The target is D,D-heptose 1,7-bisphosphate phosphatase from Balneolaceae.

Target sequence: MNKAFFLDRDGTLNIDYNYVHTPEEWTWCNGALDALQWMKERKFKIIVVTNQSGIARGRYTEQHVQDLHRWVDKELAKRDLHIDDWYYAPHHPKHDPDNKHAPEDRKPGTGMFEKAAAKHDIDFSKSYMAGDKITDLKPAIELNMTPFFIRSRHEANQDKKWLKRYEIPAFDNIGQVISSPYFQ

Starting minibinder sequence: MEIAERKLDESDDGDKVLLIYLYDPEINPDPKKPKESPAILIVVNGKSIEEIDKLGEEKTKEFLKSL

Predicted complex (target, then binder):
């Protein structure tokens, strides 16, 4: 079974500008490319898991998201980097009344993680999850992965008591995670 | 660098957010065409219009000092 590094997209890999869906809106977070290089060198499966309710809300389409992720793949390939797979959740409970999109895929649900583990033969007990929201990290607790919290533009809205209760370490970016004593 | 536009929106999680777009004449010479992405995003759930305005001014000053 493989080890994986699960990554949130907005606020972890790219700056969260609200409903990022085009290449022109993509700006790498500090340390993101360094972290991807480090994960590649250590043979992690690199898996992105992202909530994209802009689809259910009618702000953009699945094709926009797929095209953006393909563009990111091409940009990474120029640097001899990669992401092994992308999972996105188009559902929102208030904007998908017929559950046309799989509601279990939206974090804090585990659906995207379980799909990735089945496809890539992932051992969750050897795997990690980094994200900028508590809803990103609840699946890690449920699946027995090691979580890391990333401080972002949403930090003030996150329940710090919950983070403390589960002893979840917090970092200013994903580059600090991979350079921390946790991975010495 | 100067404020070009402010607007309120709703995030993916349903949070109320204030978006602040800045104008930089060295990067974007047309002050009526701000950068495509906001420089500042602030969660403003449960805040009055007065509180939102004050928070926006505070965060803009902090951002400009960080340049």
């Amino acid at each position: 079974m493989n080890k994986a590094f699960f990554l949130d997209r907005d606020g972890t890999l790219n700056i969260d500008y609200n409903y990022v869906h085009t290449p022109e809106e993509w700006t790498w977070c500090n340390g993101a490319l360094d972290a991807l290089q480090w994960m590649k060198e250590r043979k992690f499966k690199i898996i992105v898991v992202t909530n994209q309710s802009g689809i259910a809300r009618g702000r953009y389409t699945e094709q926009h998201v797929q095209d953006l992720h393909r563009w990111v793949d091409k940009e990474l390939a120029k640097r001899d980097l990669h992401i092994d797979d992308w999972y996105y959740a188009p559902h929102h409970p208030k904007h998908d009344p017929d559950n046309k999109h799989a509601p279990e895929d939206r974090k804090p649900g585990t659906g995207m993680f379980e799909k990735a583990a089945a496809k890539h033969d992932i051992d969750f007990s050897k795997s990690y999850m980094a994200g900028d929201k508590i809803t990103d990290l609840k699946p890690a607790i449920e699946l027995n992965m090691t979580p890391f919290f990333i401080r972002s533009r949403h930090e003030a809205n996150q329940d710090k008591k919950w983070l403390k209760r589960y002893e979840i370490p917090a970092f200013d970016n994903i580059g600090q995670v991979i350079s921390s004593p946790y991975f010495q | 660098m100067e404020i070009a536009e402010r607007k309120l929106d709703e995030s993916d999680d349903g949070d109320k957010v204030l978006l602040i777009y800045l104008y930089d004449p060295e990067i974007n010479p047309d002050p009526k065409k701000p950068k495509e992405s906001p420089a500042i995003l602030i969660v403003v759930n449960g805040k009055s219009i007065e509180e939102i305005d004050k928070l926006g001014e505070e965060k803009t000053k902090e951002f400009l000092k960080s340049l």

All structures and binding changes described here are computed predictions, not experimental observations.

## Mutant 1: Glu36Leu and Ser37Asn

Are the binder mutations Glu36Leu and Ser37Asn likely to hurt the interaction with the target?

Prediction: No, together they should help.

Loop residue Glu36 only grazes the target's Glu24, and leucine finds no lasting partner. Position 37, in the third strand, rests against target Tyr17 as either serine or asparagine. These contacts do not explain the gain, and neither mutation can take the credit alone. This mutant becomes the working design.

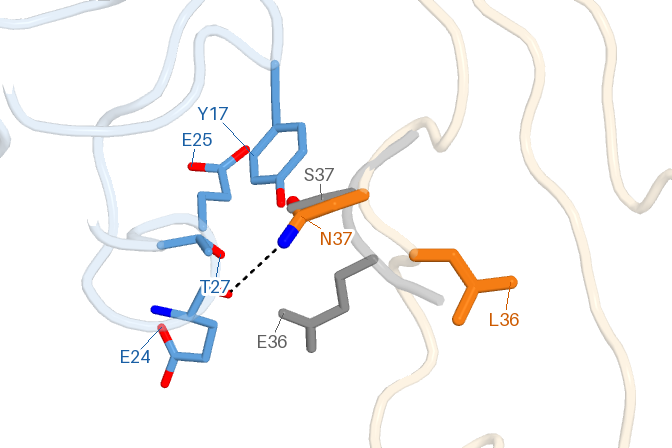
Glu36Leu and Ser37Asn, with old side chains in gray, new ones in orange, and target Tyr17, Glu24, Glu25 and Thr27 in blue. Throughout, dashed lines are the polar contacts of just the one model drawn; the text counts only contacts that most of the models share.

## Mutant 2: Val17Ala

Is the Val17Ala mutant a stronger binder than the working design?

Prediction: No, it is a much weaker binder.

The binder's Val17, in the second strand, brushes target Asn18, while alanine makes no stable contact. So small a loss hardly explains the result; valine may instead support the binder's fold, since it suits strands better than alanine does. Val17 stays.

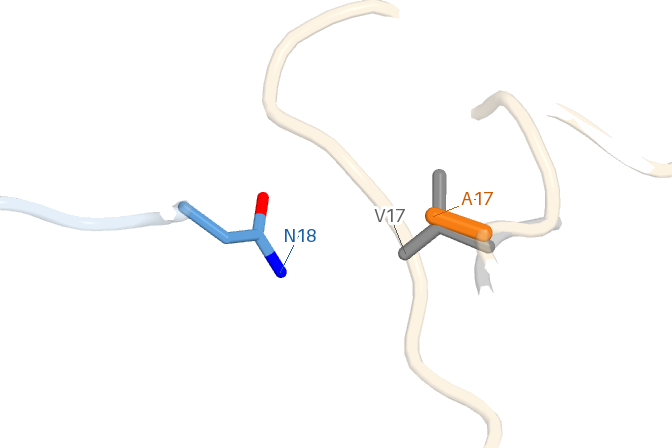
Val17Ala beside target Asn18.

## Mutant 3: Pro38Gly

Does the Pro38Gly mutant hold on to the target more tightly?

Prediction: Seemingly yes.

In the third strand, Pro38 lies against target Tyr17 and makes a backbone hydrogen bond to target Arg153. With glycine the binder shifts, and this backbone bonds to Tyr17 instead. Binder Glu10 and Tyr21 gain hydrogen bonds to target Asn18 and Tyr17, respectively, and binder Asp13 gains a salt bridge to Arg153. Binder Asp15, Asn37 and Ala39 give up contacts. Glycine's flexibility may allow a fit that rigid proline prevents. The mutation joins the working design.

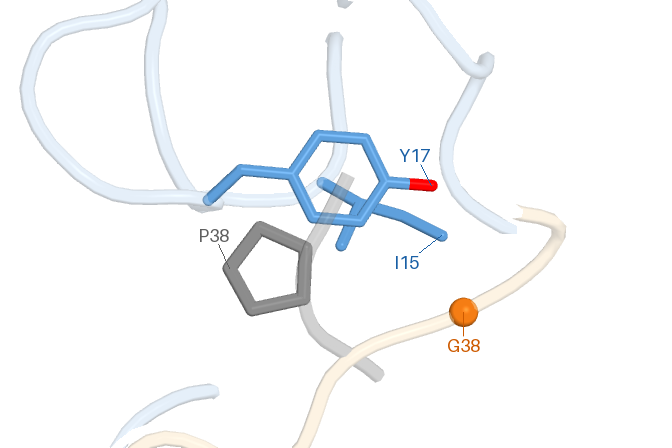
Pro38Gly near target Ile15 and Tyr17, with the old binder laid onto the new pose.

## Mutant 4: Tyr21Leu

Does Tyr21Leu leave binding better or worse than in the working design?

Prediction: Better.

Tyr21, in the second strand, leans on target Tyr17 and hydrogen-bonds to its backbone. Leucine keeps the packing without the bond, and the salt bridge from binder Asp13 to target Arg153 also goes. Those losses do not explain an improvement, but a smaller hydrophobic side chain may fit the target's ring more comfortably. Leu21 is carried forward.

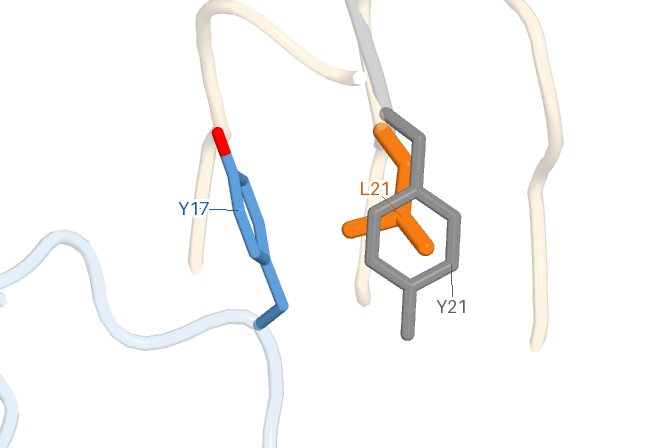
Tyr21Leu beside target Tyr17.

## Mutant 5: Leu41Asn

Would Leu41Asn tighten or loosen the grip on the target?

Prediction: Loosen it, by a lot.

Leu41, in the third strand, nestles against target Asp16 and Arg153 and pairs backbone to backbone with target His154. Asparagine retains only the Arg153 contact, and binder Ile42 and Leu55 lose touch with target Glu155. Even charged side chains offer nonpolar carbons, and leucine probably uses these to hold the strand in place. Leu41 stays.

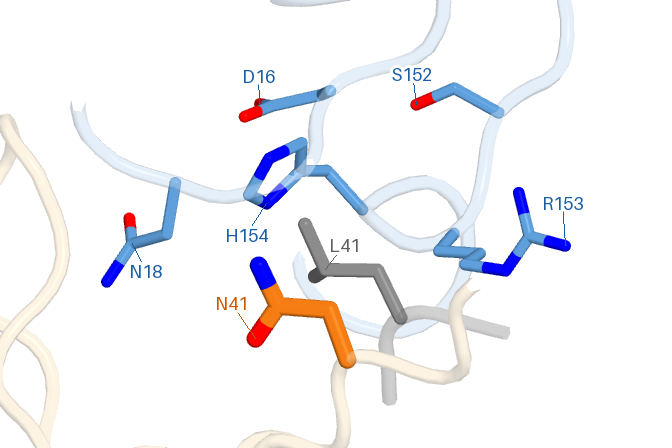
Leu41Asn among target Asp16, Arg153 and His154.

## Mutant 6: Ser11Tyr

Is Ser11Tyr likely to hurt the interaction?

Prediction: Yes, it likely hurts it badly.

Ser11, in the first strand, hydrogen-bonds through its backbone to target Tyr19 and Arg57. Tyrosine reaches target Asp16, Lys133 and Arg153, but the Tyr19 bond disappears, as does the bond from binder Gly38 to target Tyr17. The bulky ring seems to gain its contacts at the expense of more valuable backbone bonds. The working design keeps serine.

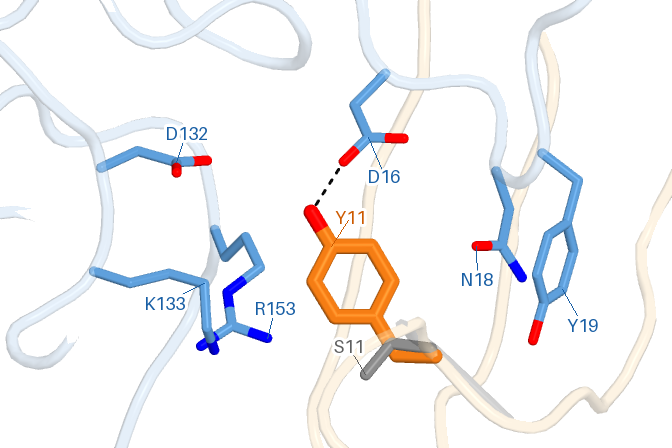
Ser11Tyr with target Asp16, Tyr19, Lys133 and Arg153.

## Mutant 7: Asp12Glu

Is the Asp12Glu mutant a stronger binder?

Prediction: No, it binds about as well.

Loop residue Asp12 sits against target Asn51, hydrogen-bonds to target Ser53 and forms a salt bridge with target Arg106. Glutamate preserves these roles, though some hydrogen bonds go, including those from its backbone to target His92 and Arg106. The site appears to tolerate a longer side chain with the same charge. With nothing gained, Asp12 stays.

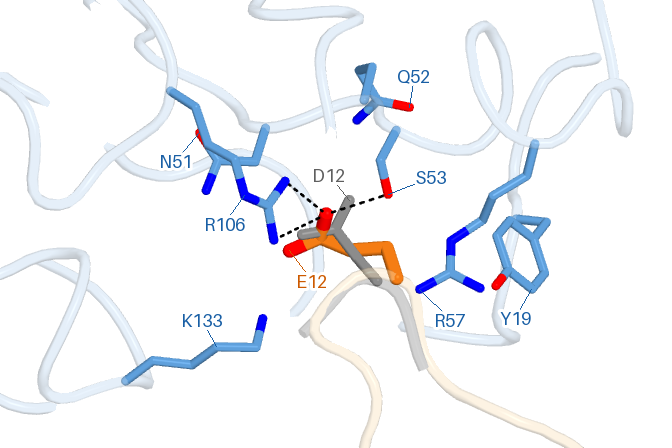
Asp12Glu among target Asn51, Ser53, Arg57 and Arg106.

## Mutant 8: Glu10Ser

Does the Glu10Ser mutant hold the target more tightly?

Prediction: Seemingly not; its grip loosens.

Glu10, in the first strand, forms a salt bridge with target Arg57 and backbone hydrogen bonds to target Asn18 and Tyr19. Serine keeps the backbone bonds but, being short and neutral, cannot form the bridge, which probably contributes to the decline. Binder Lys35 also loses its bond to target Trp26. Glu10 is retained.

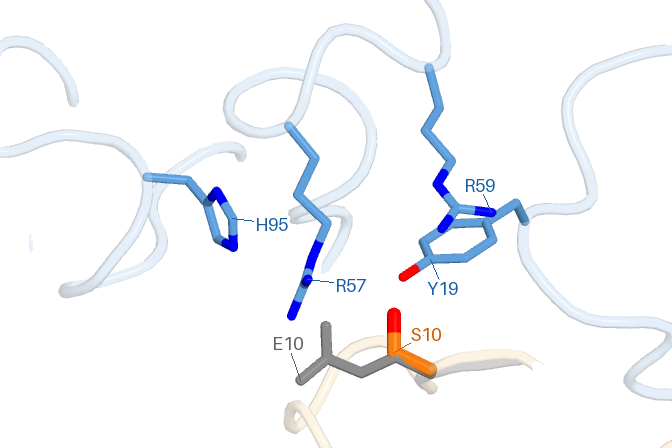
Glu10Ser near target Tyr19, Arg57 and Arg59.

## Mutant 9: Asp12Val

How well does the Asp12Val mutant bind the target, compared with the working design?

Prediction: Far worse.

Valine lies against target Tyr19, Gln52 and Ser53, but gives up aspartate's salt bridge to target Arg106 and its side-chain hydrogen bonds to Ser53. Farther away, contacts with target Trp26 and Glu155 also go. Since glutamate is tolerated here and valine is not, this loop position seems to need a carboxylate. The mutation is dropped.

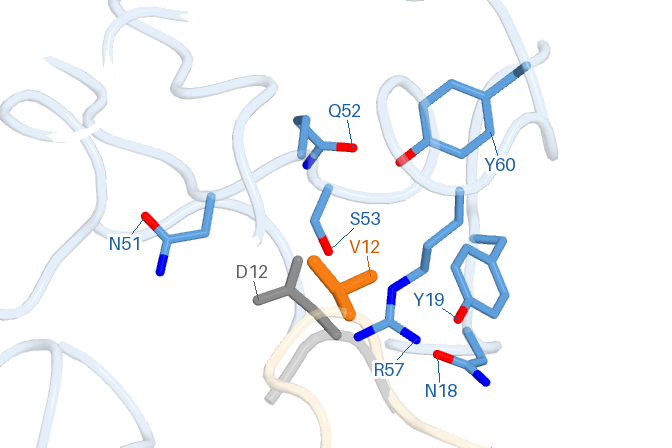
Asp12Val among target Tyr19, Gln52, Ser53 and Arg57.

## Mutant 10: Gly14Asp

Would Gly14Asp tighten or loosen the grip?

Prediction: Neither, most likely.

Gly14, in the second strand, hardly reaches target Arg57. Aspartate forms salt bridges with target Arg57 and Lys94 and a hydrogen bond to target His92, while binder Asp13 regains its bridge to target Arg153. The cost of stripping water from these charges may cancel their benefit. The working design keeps glycine.

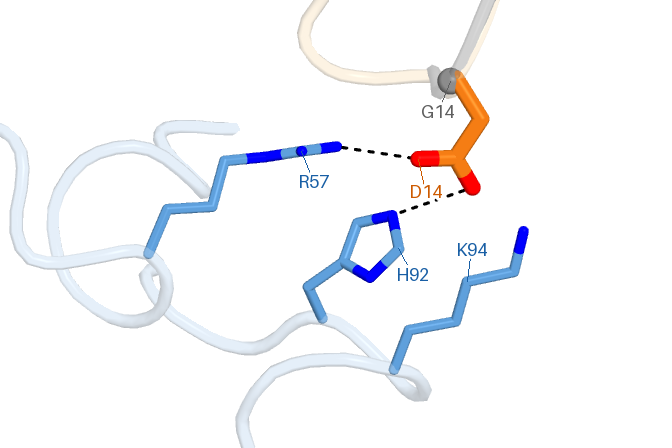
Gly14Asp with target Arg57, His92 and Lys94.

## Mutant 11: Asp13Ser and Leu41Glu

Are Asp13Ser and Leu41Glu together likely to hurt the interaction?

Prediction: Yes, probably severely.

In the loop, serine loses Asp13's contact with target Lys133. In the third strand, Glu41 gains a salt bridge to target Arg153 but lacks leucine's packing against target Asp16 and its backbone pairing with target His154. Binder Ser11 and Asp12 lose contacts too. The result echoes Leu41Asn, although either mutation could be responsible here. Neither is kept.

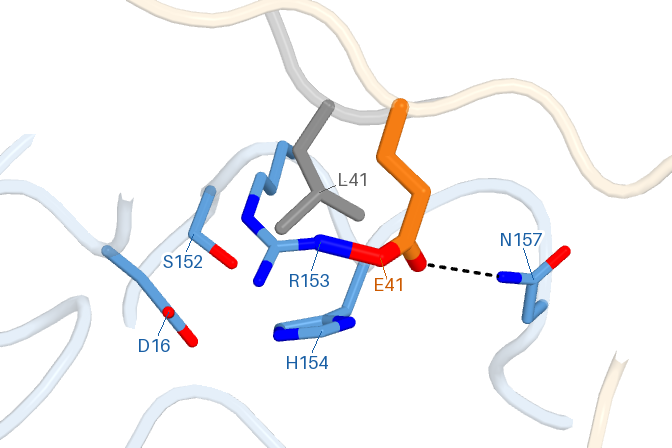
Leu41Glu near target Asp16, Arg153 and His154.

## Mutant 12: Lys35Thr

Is the Lys35Thr mutant a stronger binder?

Prediction: No, it is weaker.

From its loop, Lys35 donates hydrogen bonds to the backbone of target Glu24 and Trp26. Threonine makes no persistent contact, presumably because it is too short to span the gap. Lys35 stays.

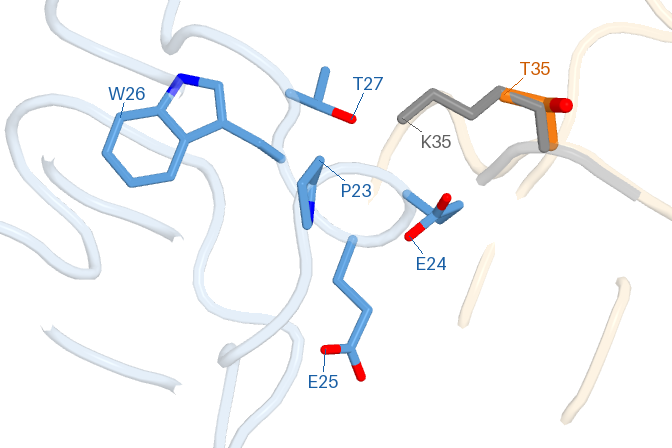
Lys35Thr beside the target stretch from Pro23 to Thr27.

## Mutant 13: Glu10Lys and Leu36Phe

Does a mutant with Glu10Lys and Leu36Phe hold on more tightly?

Prediction: Seemingly not; its grip loosens sharply.

Loop residue Leu36 by now rests on target Tyr17 and makes backbone bonds to it and to target Thr27, and phenylalanine does the same. Lys10 keeps its backbone bonds but loses the salt bridge to target Arg57, and some contacts with target Glu24 and Glu155 disappear elsewhere. Placing a positive charge near arginine is the likelier cause, though the pair cannot prove it. Both mutations are set aside.

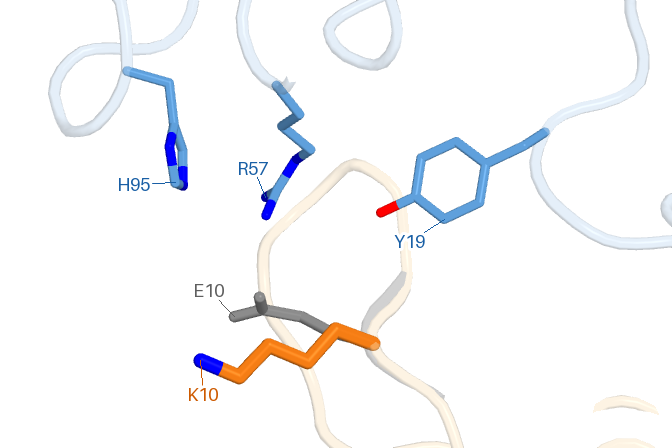
Glu10Lys near target Tyr19, Arg57 and His95.

## Mutant 14: Glu10Gln and Ala39Leu

Do Glu10Gln and Ala39Leu leave binding better or worse?

Prediction: Much worse.

In the working design, Glu10 pairs with target Arg57, and Ala39, in the third strand, touches target Tyr17. The mutant cannot be placed reliably on the target, so its contacts are unknown. Glutamine's lack of charge could matter, as could crowding by leucine, but both are conjecture. Neither mutation is carried forward.

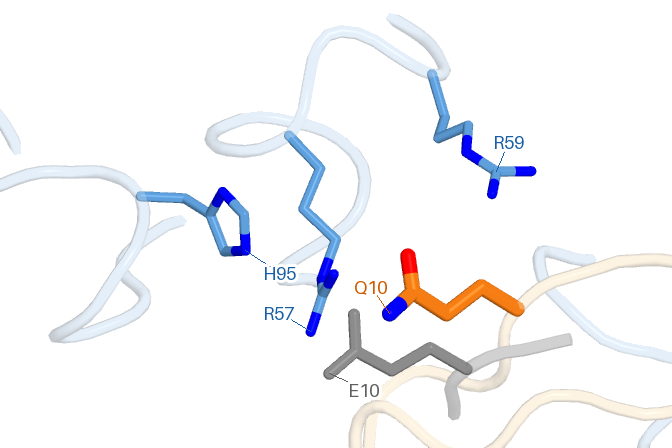
Glu10Gln with target Arg57, Arg59 and His95.

## Mutant 15: Lys59Tyr

Would Lys59Tyr tighten or loosen the hold on the target?

Prediction: Probably neither.

Lys59, on the binder's helix, lies against target His154 and forms a salt bridge with target Glu155. Tyrosine touches both and hydrogen-bonds to Glu155, apparently an even trade. Lysine remains.

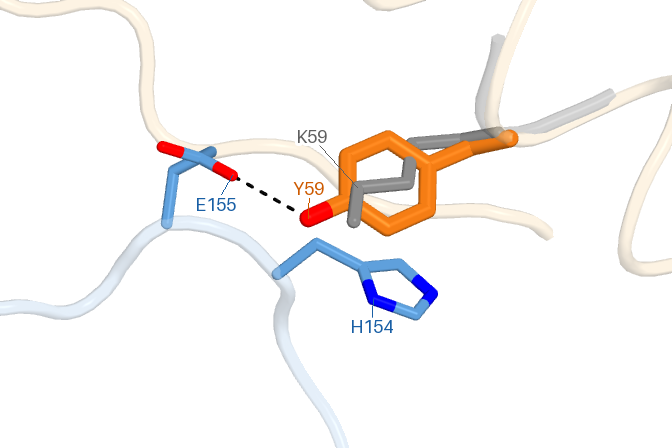
Lys59Tyr beside target His154 and Glu155.

## Mutant 16: Leu21Ala

Is Leu21Ala likely to hurt the interaction?

Prediction: Yes, it likely does.

Leu21 presses against target Tyr17, which alanine scarcely reaches. Binder Leu19, on the same strand, switches from target Asn18 to Tyr17, apparently without making up the loss. Among tyrosine, leucine and alanine, the middle size seems to fit best. Leu21 stays.

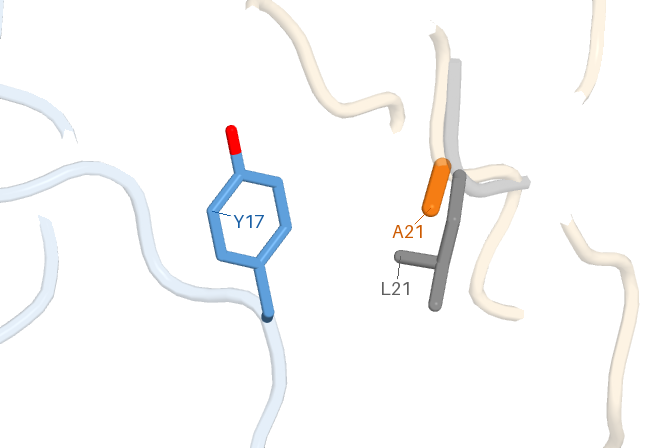
Leu21Ala beside target Tyr17.

## What the target wants

The best design carries Tyr21Leu, Glu36Leu, Ser37Asn and Pro38Gly. It is predicted to bind far better than the starting design, and its interface is modelled with confidence.

Final sequence: MEIAERKLDESDDGDKVLLILLYDPEINPDPKKPKLNGAILIVVNGKSIEEIDKLGEEKTKEFLKSL

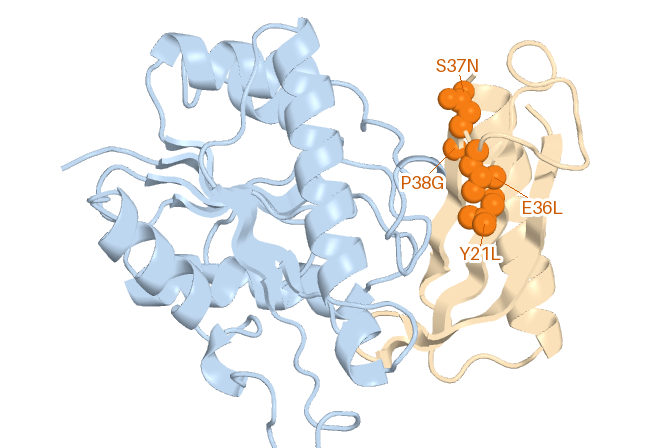
The final complex, with the target in pale blue, the binder in pale orange, and side chains that differ from the start as orange spheres.

The predictions favor acidic side chains at binder positions 10 and 12, facing target Arg57 and Arg106, with a small residue such as serine between them. Around target Tyr17, they favor a medium-sized hydrophobic residue at binder position 21 and glycine over proline at 38, with the backbone of residues 36 to 38 supplying hydrogen bonds. They also favor leucine at 41, against target Asp16 and Arg153, a long donor such as lysine at 35, and valine at 17, perhaps for the fold.

The changes to avoid, by the same predictions, are removing the negative charge at binder position 10 or 12, adding bulk at 11, making 41 polar, and shortening the side chains kept at 17, 21 or 35. New contacts at 14 and 59 bring no predicted gain, so an added contact does not by itself make a better design.